A tryptophan on a loop of the target, chloramphenicol acetyltransferase from Methanosarcinaceae, offers a broad aromatic face and a ring NH that can donate a hydrogen bond. The binder is a 69-residue minibinder that meets this site with two helices. Every structure and outcome here is an in silico prediction, not a measurement.

Target: MVKKLKGKIYSSLAKQHLTHKWPTFWFKKCGYSIGENVLFGTDCLIWAWSHLDTDNVIIEDNVSIGPKVMLIARTHSTEQIEKFGMVTSSIPGKVTIKKGAWIGAGAIILPNTIIGEGAVVGAGAVVTKDVQPYTVVAGVPARVIKKLKVEK

Starting binder: SYEEDYERFVQENARNVRIEVRRIADADDPEDRAELREDLAVVFRAFGFPLPPTLQTNEEARAFLERLA

The binder's first helix lies against that tryptophan, the target's Trp102, and a nearby loop running from Asn62 to Ser64. Its second helix also touches Trp102 and extends along the target from Ile145 to Lys149. Each round makes one substitution in the reference, the best design so far.

## Round 1: position 43

The first substitution is isoleucine in place of Val43, a second-helix residue that rests on the target's Trp102 and Val120. The variant comes out ahead in the prediction and becomes the reference. Ile43 keeps both partners and also reaches the target's Leu148, so its extra carbon probably fills hydrophobic space that valine leaves open.

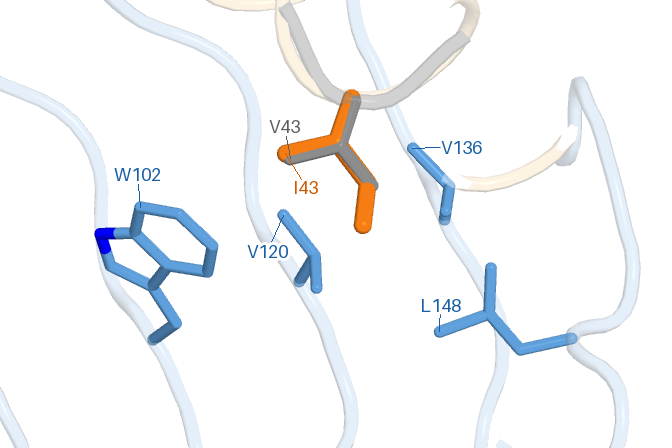
Isoleucine (orange) in place of Val43 (gray), with the target's Trp102, Val120, Val136 and Leu148 in blue. Only one of the repeated predictions is pictured each time, with dashes for its possible hydrogen bonds; the text goes by what most predictions agree on, which may be fewer bonds.

## Round 2: position 15

Valine goes in place of Arg15, on the first helix. The arginine hydrogen-bonds to the target's Ser64 and to the backbone of Asn37, Asn62 and Val63, and leans on Leu39. The modelled interaction gets weaker, and the reference stands. Val15 only grazes Leu39, and the binder's Arg23 loses a salt bridge to the target's Glu151. The likely cost is the hydrogen bonding, which a short nonpolar side chain cannot supply.

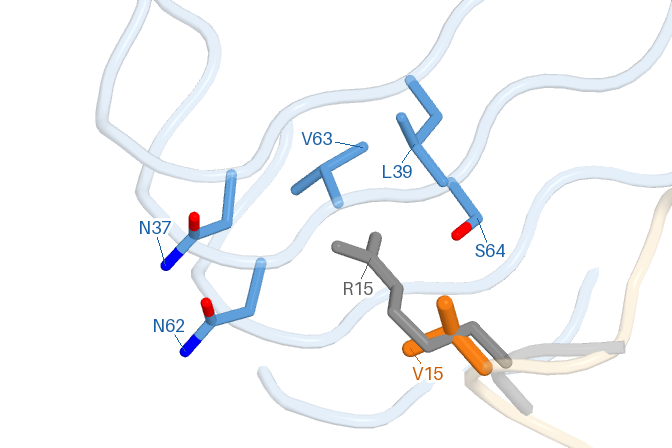
Valine in place of Arg15, near the target's Asn37, Leu39, Asn62, Val63 and Ser64.

## Round 3: position 15

Next is aspartate in place of Arg15, the residue bonded to the target's loop backbone and Ser64. This is predicted to be severely damaging, and arginine stays. The model cannot place the binder with confidence. Backbone carbonyls need hydrogen-bond donors, so a short, negatively charged acceptor is plausibly a poor match.

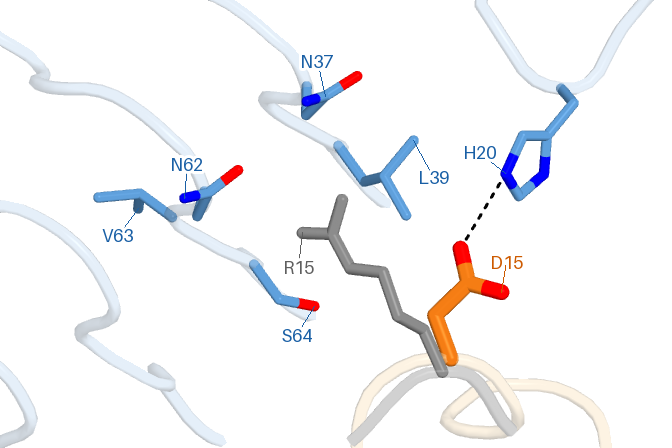
Aspartate in place of Arg15, with the target's Asn37, Asn62, Val63 and Ser64.

## Round 4: position 36

This round puts arginine in place of Leu36, which lies against the target's Lys149 from the second helix. Predicted binding is essentially unchanged, and the reference keeps leucine. Arg36 brushes the target's Glu151, while the binder's Asp32 stops packing against Lys149 and its Phe47 against Ala123. These contacts may contribute little, or the changes may offset one another.

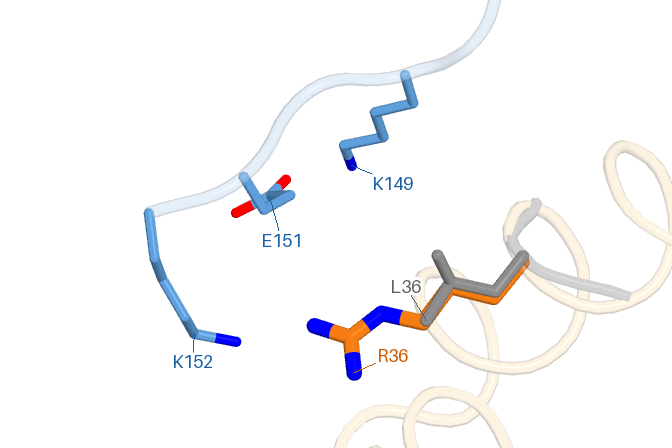
Arginine in place of Leu36, beside the target's Lys149, Glu151 and Lys152.

## Round 5: position 13

The substitution is valine in place of Asn13, a first-helix residue that both touches the target's Trp102 and hydrogen-bonds to it. The variant falls far behind in the prediction and is dropped. No reliable binding pose emerges. Valine can offer a greasy surface but no side-chain hydrogen bond, which suggests that the polar link helps locate the helix.

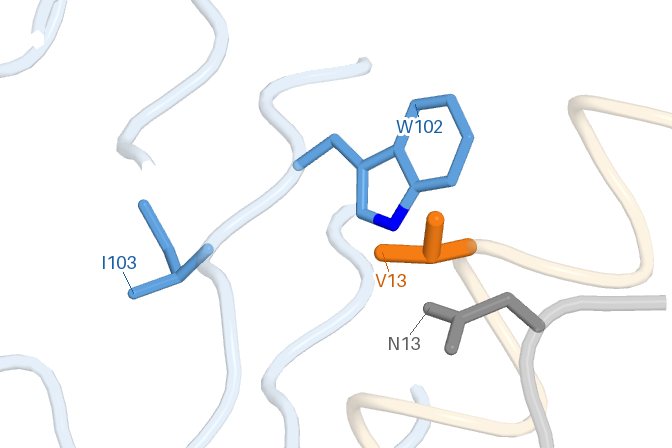
Valine in place of Asn13, laid onto the earlier design's pose, with the target's Trp102 and Ile103.

## Round 6: position 43

Alanine is tried in place of Ile43, which spans the target's Trp102, Val120 and Leu148. It underperforms badly in silico, so isoleucine remains. The binder's placement becomes uncertain, possibly because a lone methyl group leaves a cavity among these hydrophobic residues.

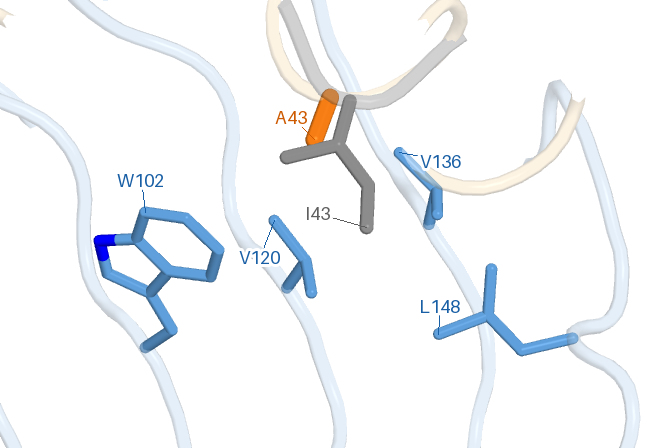
Alanine in place of Ile43, overlaid on the earlier pose, near the target's Trp102, Val120 and Leu148.

## Round 7: position 43

Now tryptophan goes in place of Ile43, against the same patch of Trp102, Val120 and Leu148 on the target. The change is predicted to diminish binding sharply and is not kept. Again the model settles on no trustworthy arrangement. The rigid indole is probably too bulky, and together with alanine it implies that size matters as well as hydrophobicity.

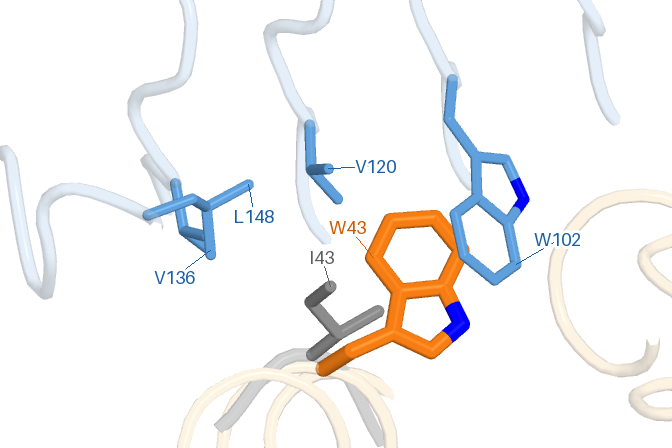
Tryptophan in place of Ile43, overlaid on the earlier pose, among the target's Trp102, Val120, Val136 and Leu148.

## Round 8: position 20

This round has tyrosine in place of Glu20, a first-helix residue that only skims the target's Trp102. It is predicted to boost binding, and Tyr20 joins Ile43 in the reference. The tyrosine lies against Trp102, which the binder's Val17 no longer does, and the binder's Glu38 gains contact with the target's Lys146. A ring with a polar tip may cover the indole better than a carboxylate while still suiting the solvent at the edge.

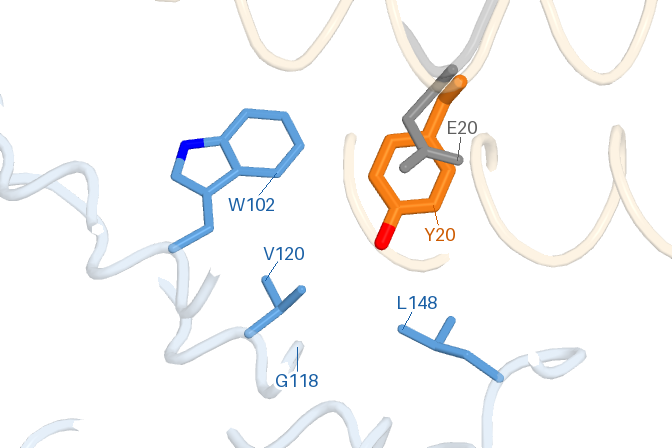
Tyrosine in place of Glu20, with the target's Trp102, Gly118, Val120 and Leu148.

## Round 9: position 15

Lysine goes in place of Arg15, which bonds to the target's Ser64 and the backbone of Asn37, Asn62 and Val63, and rests on Leu39 and Asn62. The variant comes out behind in the prediction, leaving the reference as it is. Lys15 retains Asn37, Leu39 and Ser64 but loses Asn62 and Val63. Positive charge alone seems insufficient, since arginine's flat guanidinium can spread its donors more widely than lysine's amine.

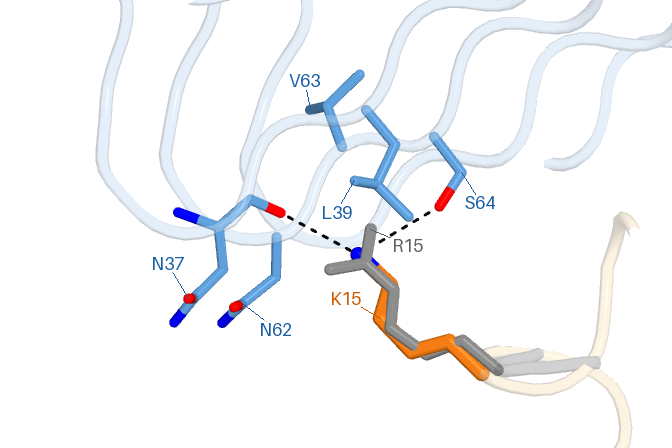
Lysine in place of Arg15, facing the target's Asn37, Leu39, Asn62, Val63 and Ser64.

## Round 10: position 47

The substitution is threonine in place of Phe47, whose ring on the second helix covers the target's Trp102, Gly104, Val120, Gly122 and Ala123. The modelled interaction gets much weaker, and phenylalanine stays. Thr47 makes only glancing contact with this region. Glycines leave a shallow floor that a flat hydrophobic ring can cover, and threonine is probably too small and polar to do so.

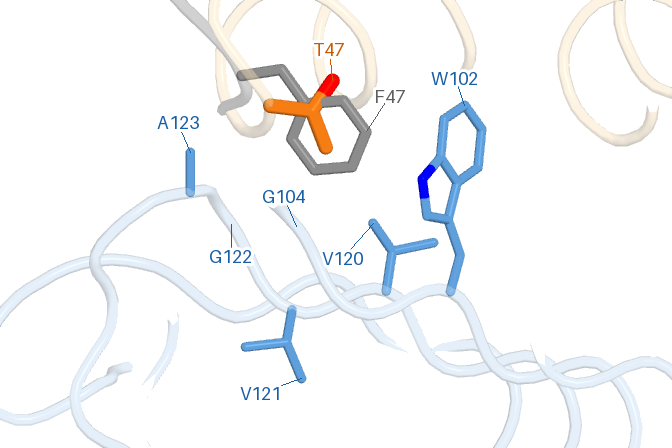
Threonine in place of Phe47, over the target's Trp102, Gly104 and Val120 to Ala123.

## Round 11: position 20

Phenylalanine is tried in place of Tyr20, removing the hydroxyl from the ring that lies on the target's Trp102. The variant underperforms by a wide margin in silico and is set aside. The binder is modelled in a different pose, with Phe20 against the target's Val126, Val140 and Pro141. The hydroxyl may favor the original orientation, but the contacts show no hydrogen bond from it to the target that would explain this.

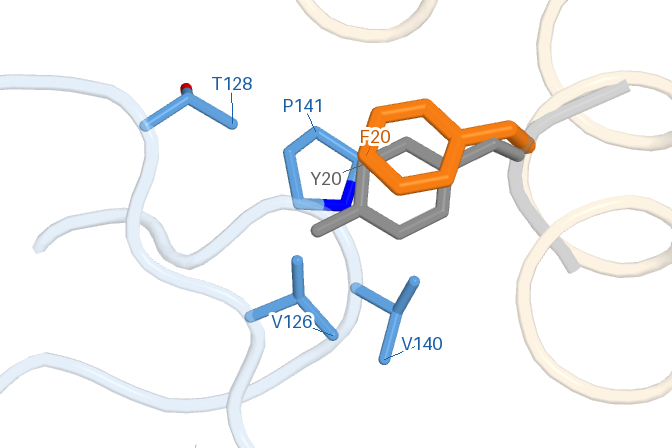
Phenylalanine in place of Tyr20, with the old binder laid onto the new pose, near the target's Val126, Val140 and Pro141.

## Round 12: position 38

Here aspartate goes in place of Glu38, a second-helix residue touching the target's Lys146. The prediction puts it far behind, so glutamate is retained. Asp38 has no lasting contact with the target, and the binder's Arg23 and Phe47 lose their packing with Glu151 and Ala123, respectively. Shorter reach and aspartate's lower helix propensity could both contribute, though the contacts hardly account for so large a drop.

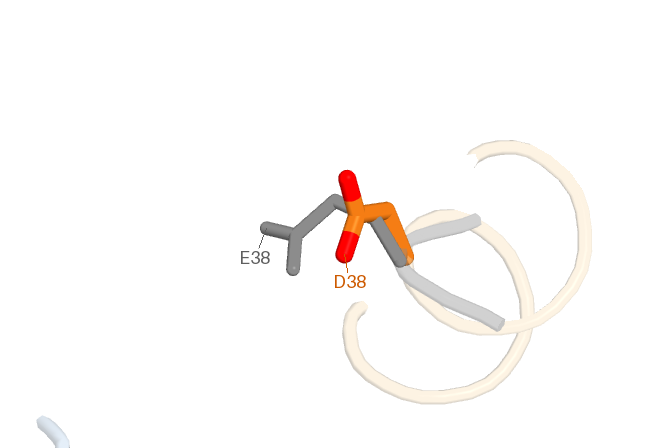
Aspartate in place of Glu38, with the old binder laid onto the new pose and no target residue close enough to draw.

## Round 13: position 47

This round puts arginine in place of Phe47, the ring over the target's Trp102, Val120 and neighboring glycines. It is predicted to be highly damaging and is not carried forward. Arg47 still touches Trp102, Gly104, Gly122 and Ala123 but misses Val120, while the binder's Asp39 gains packing against the target's Lys146. As with threonine, the hydrophobic ring is gone, and burying a charge on this nonpolar surface is probably costly.

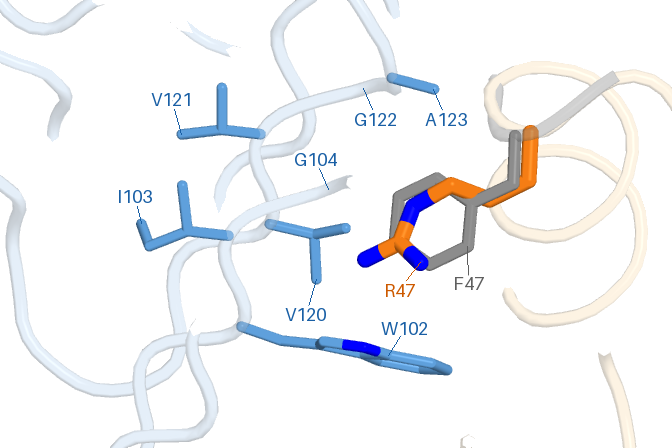
Arginine in place of Phe47, with the target's Trp102, Gly104, Val120, Gly122 and Ala123.

## Round 14: position 15

Leucine goes in place of Arg15, the donor to the target's Ser64 and nearby loop backbone. Predicted binding diminishes greatly, and the reference holds. Leu15 finds no consistent partner and the binder's Asn16 loses its hydrogen bond to Ser64, although Tyr20 picks up the target's Leu148. Like valine, leucine lacks the donors this spot appears to need; why it fares worse than valine is unclear.

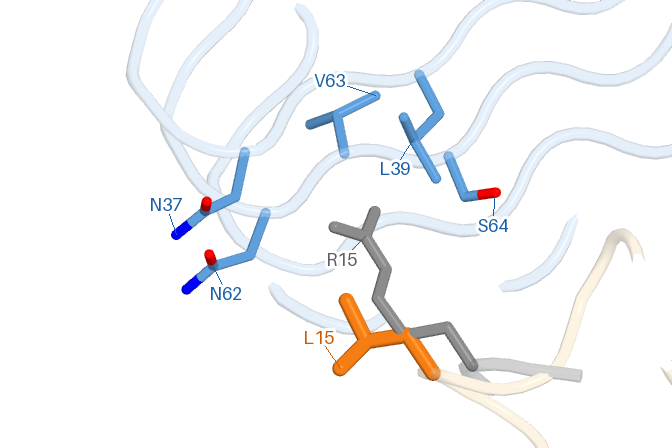
Leucine in place of Arg15, near the target's Asn37, Leu39, Asn62, Val63 and Ser64.

## Round 15: position 50

The substitution is aspartate in place of Pro50, a binder loop residue with no persistent target contact. The variant outperforms the reference in silico and replaces it, carrying Ile43, Tyr20 and Asp50. The aspartate also stays clear of the target, but the binder's Val17 returns to Trp102. The effect is presumably indirect, perhaps a freer loop letting the helices settle, and the contacts do not establish a cause.

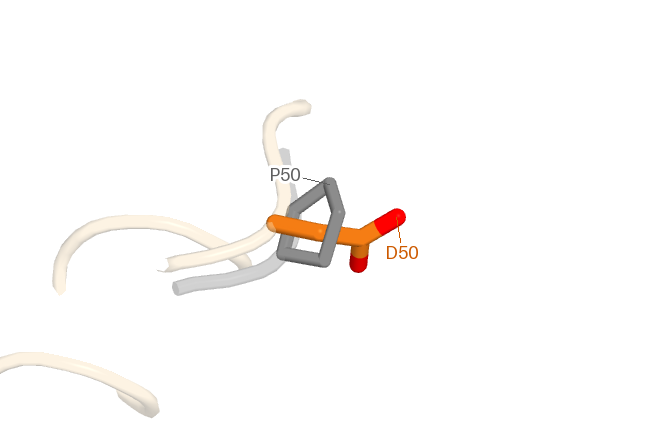
Aspartate in place of Pro50, with no target residue near enough to be drawn.

## Round 16: position 43

Threonine is tried in place of Ile43, which sits on the target's Trp102, Val120 and Leu148. The modelled interaction weakens greatly, and isoleucine is kept. Thr43 touches Trp102 and Val120 but falls short of Leu148. The similarly sized valine has those same contacts, so the large penalty probably also reflects a hydroxyl set in hydrophobic surroundings.

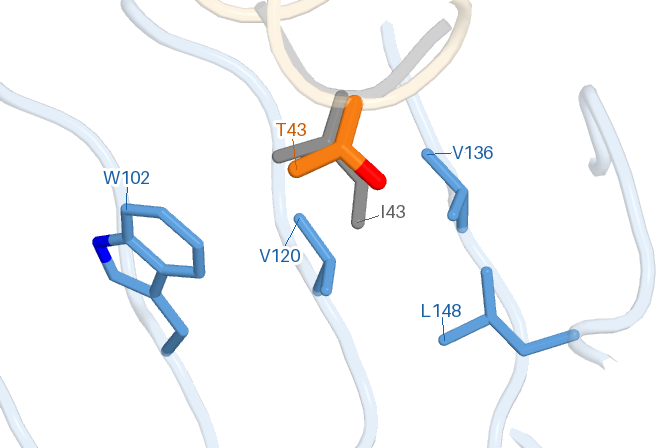
Threonine in place of Ile43, beside the target's Trp102, Val120, Val136 and Leu148.

## Round 17: position 9

Glutamine goes in place of Phe9, a first-helix residue that makes no regular contact with the target. The variant comes out far behind in the prediction and is discarded. The model offers no dependable pose. Interface contacts do not explain this; Phe9 may instead support the binder's own fold.

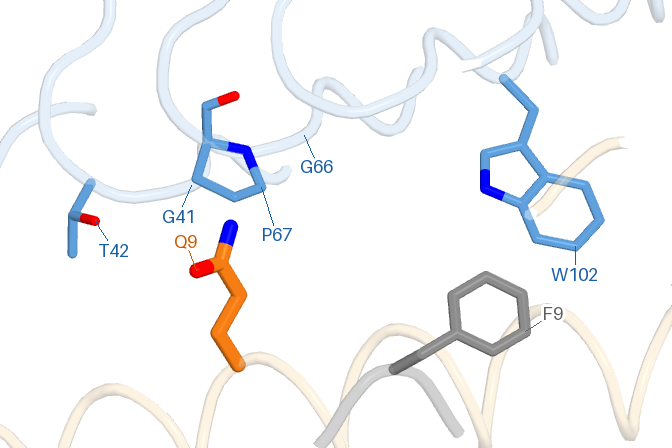
Glutamine in place of Phe9, overlaid on the earlier pose, with the target's Gly41, Thr42, Gly66, Pro67 and Trp102.

## The final design

The best design overall is the reference from round 15, with tyrosine in place of Glu20, isoleucine in place of Val43 and aspartate in place of Pro50. It comes out far ahead of the starting binder in the prediction, and its interface is modelled with confidence.

Final binder: SYEEDYERFVQENARNVRIYVRRIADADDPEDRAELREDLAVIFRAFGFDLPPTLQTNEEARAFLERLA

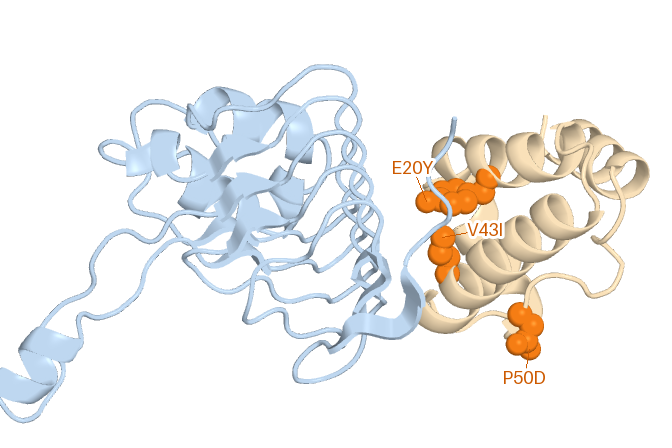
The whole final complex, with the target in pale blue, the binder in pale orange and the side chains that differ from the start as orange spheres.

## What this target wants

The predictions favor a binder that surrounds the target's Trp102. That means a hydrogen-bonding asparagine at binder position 13, tyrosine at 20, a medium-sized aliphatic side chain at 43, with isoleucine the best tried, and a flat hydrophobic ring at 47 over the target's glycines. At position 15 they favor arginine, whose donors reach the target's Ser64 and the backbone of Asn37, Asn62 and Val63.

Along the target's Lys146 and Lys149, the modelled interface uses acidic residues, with salt bridges from the binder's Asp39 and Asp32 and a preference for glutamate over aspartate at 38. Position 36 tolerates arginine without predicted gain. Away from direct contact, the predictions favor aspartate at 50 and keeping Phe9.

They argue against nonpolar or acidic residues, or even lysine, at 15; valine at 13; tiny, bulky or polar side chains at 43; threonine or arginine at 47; and removing the hydroxyl of Tyr20.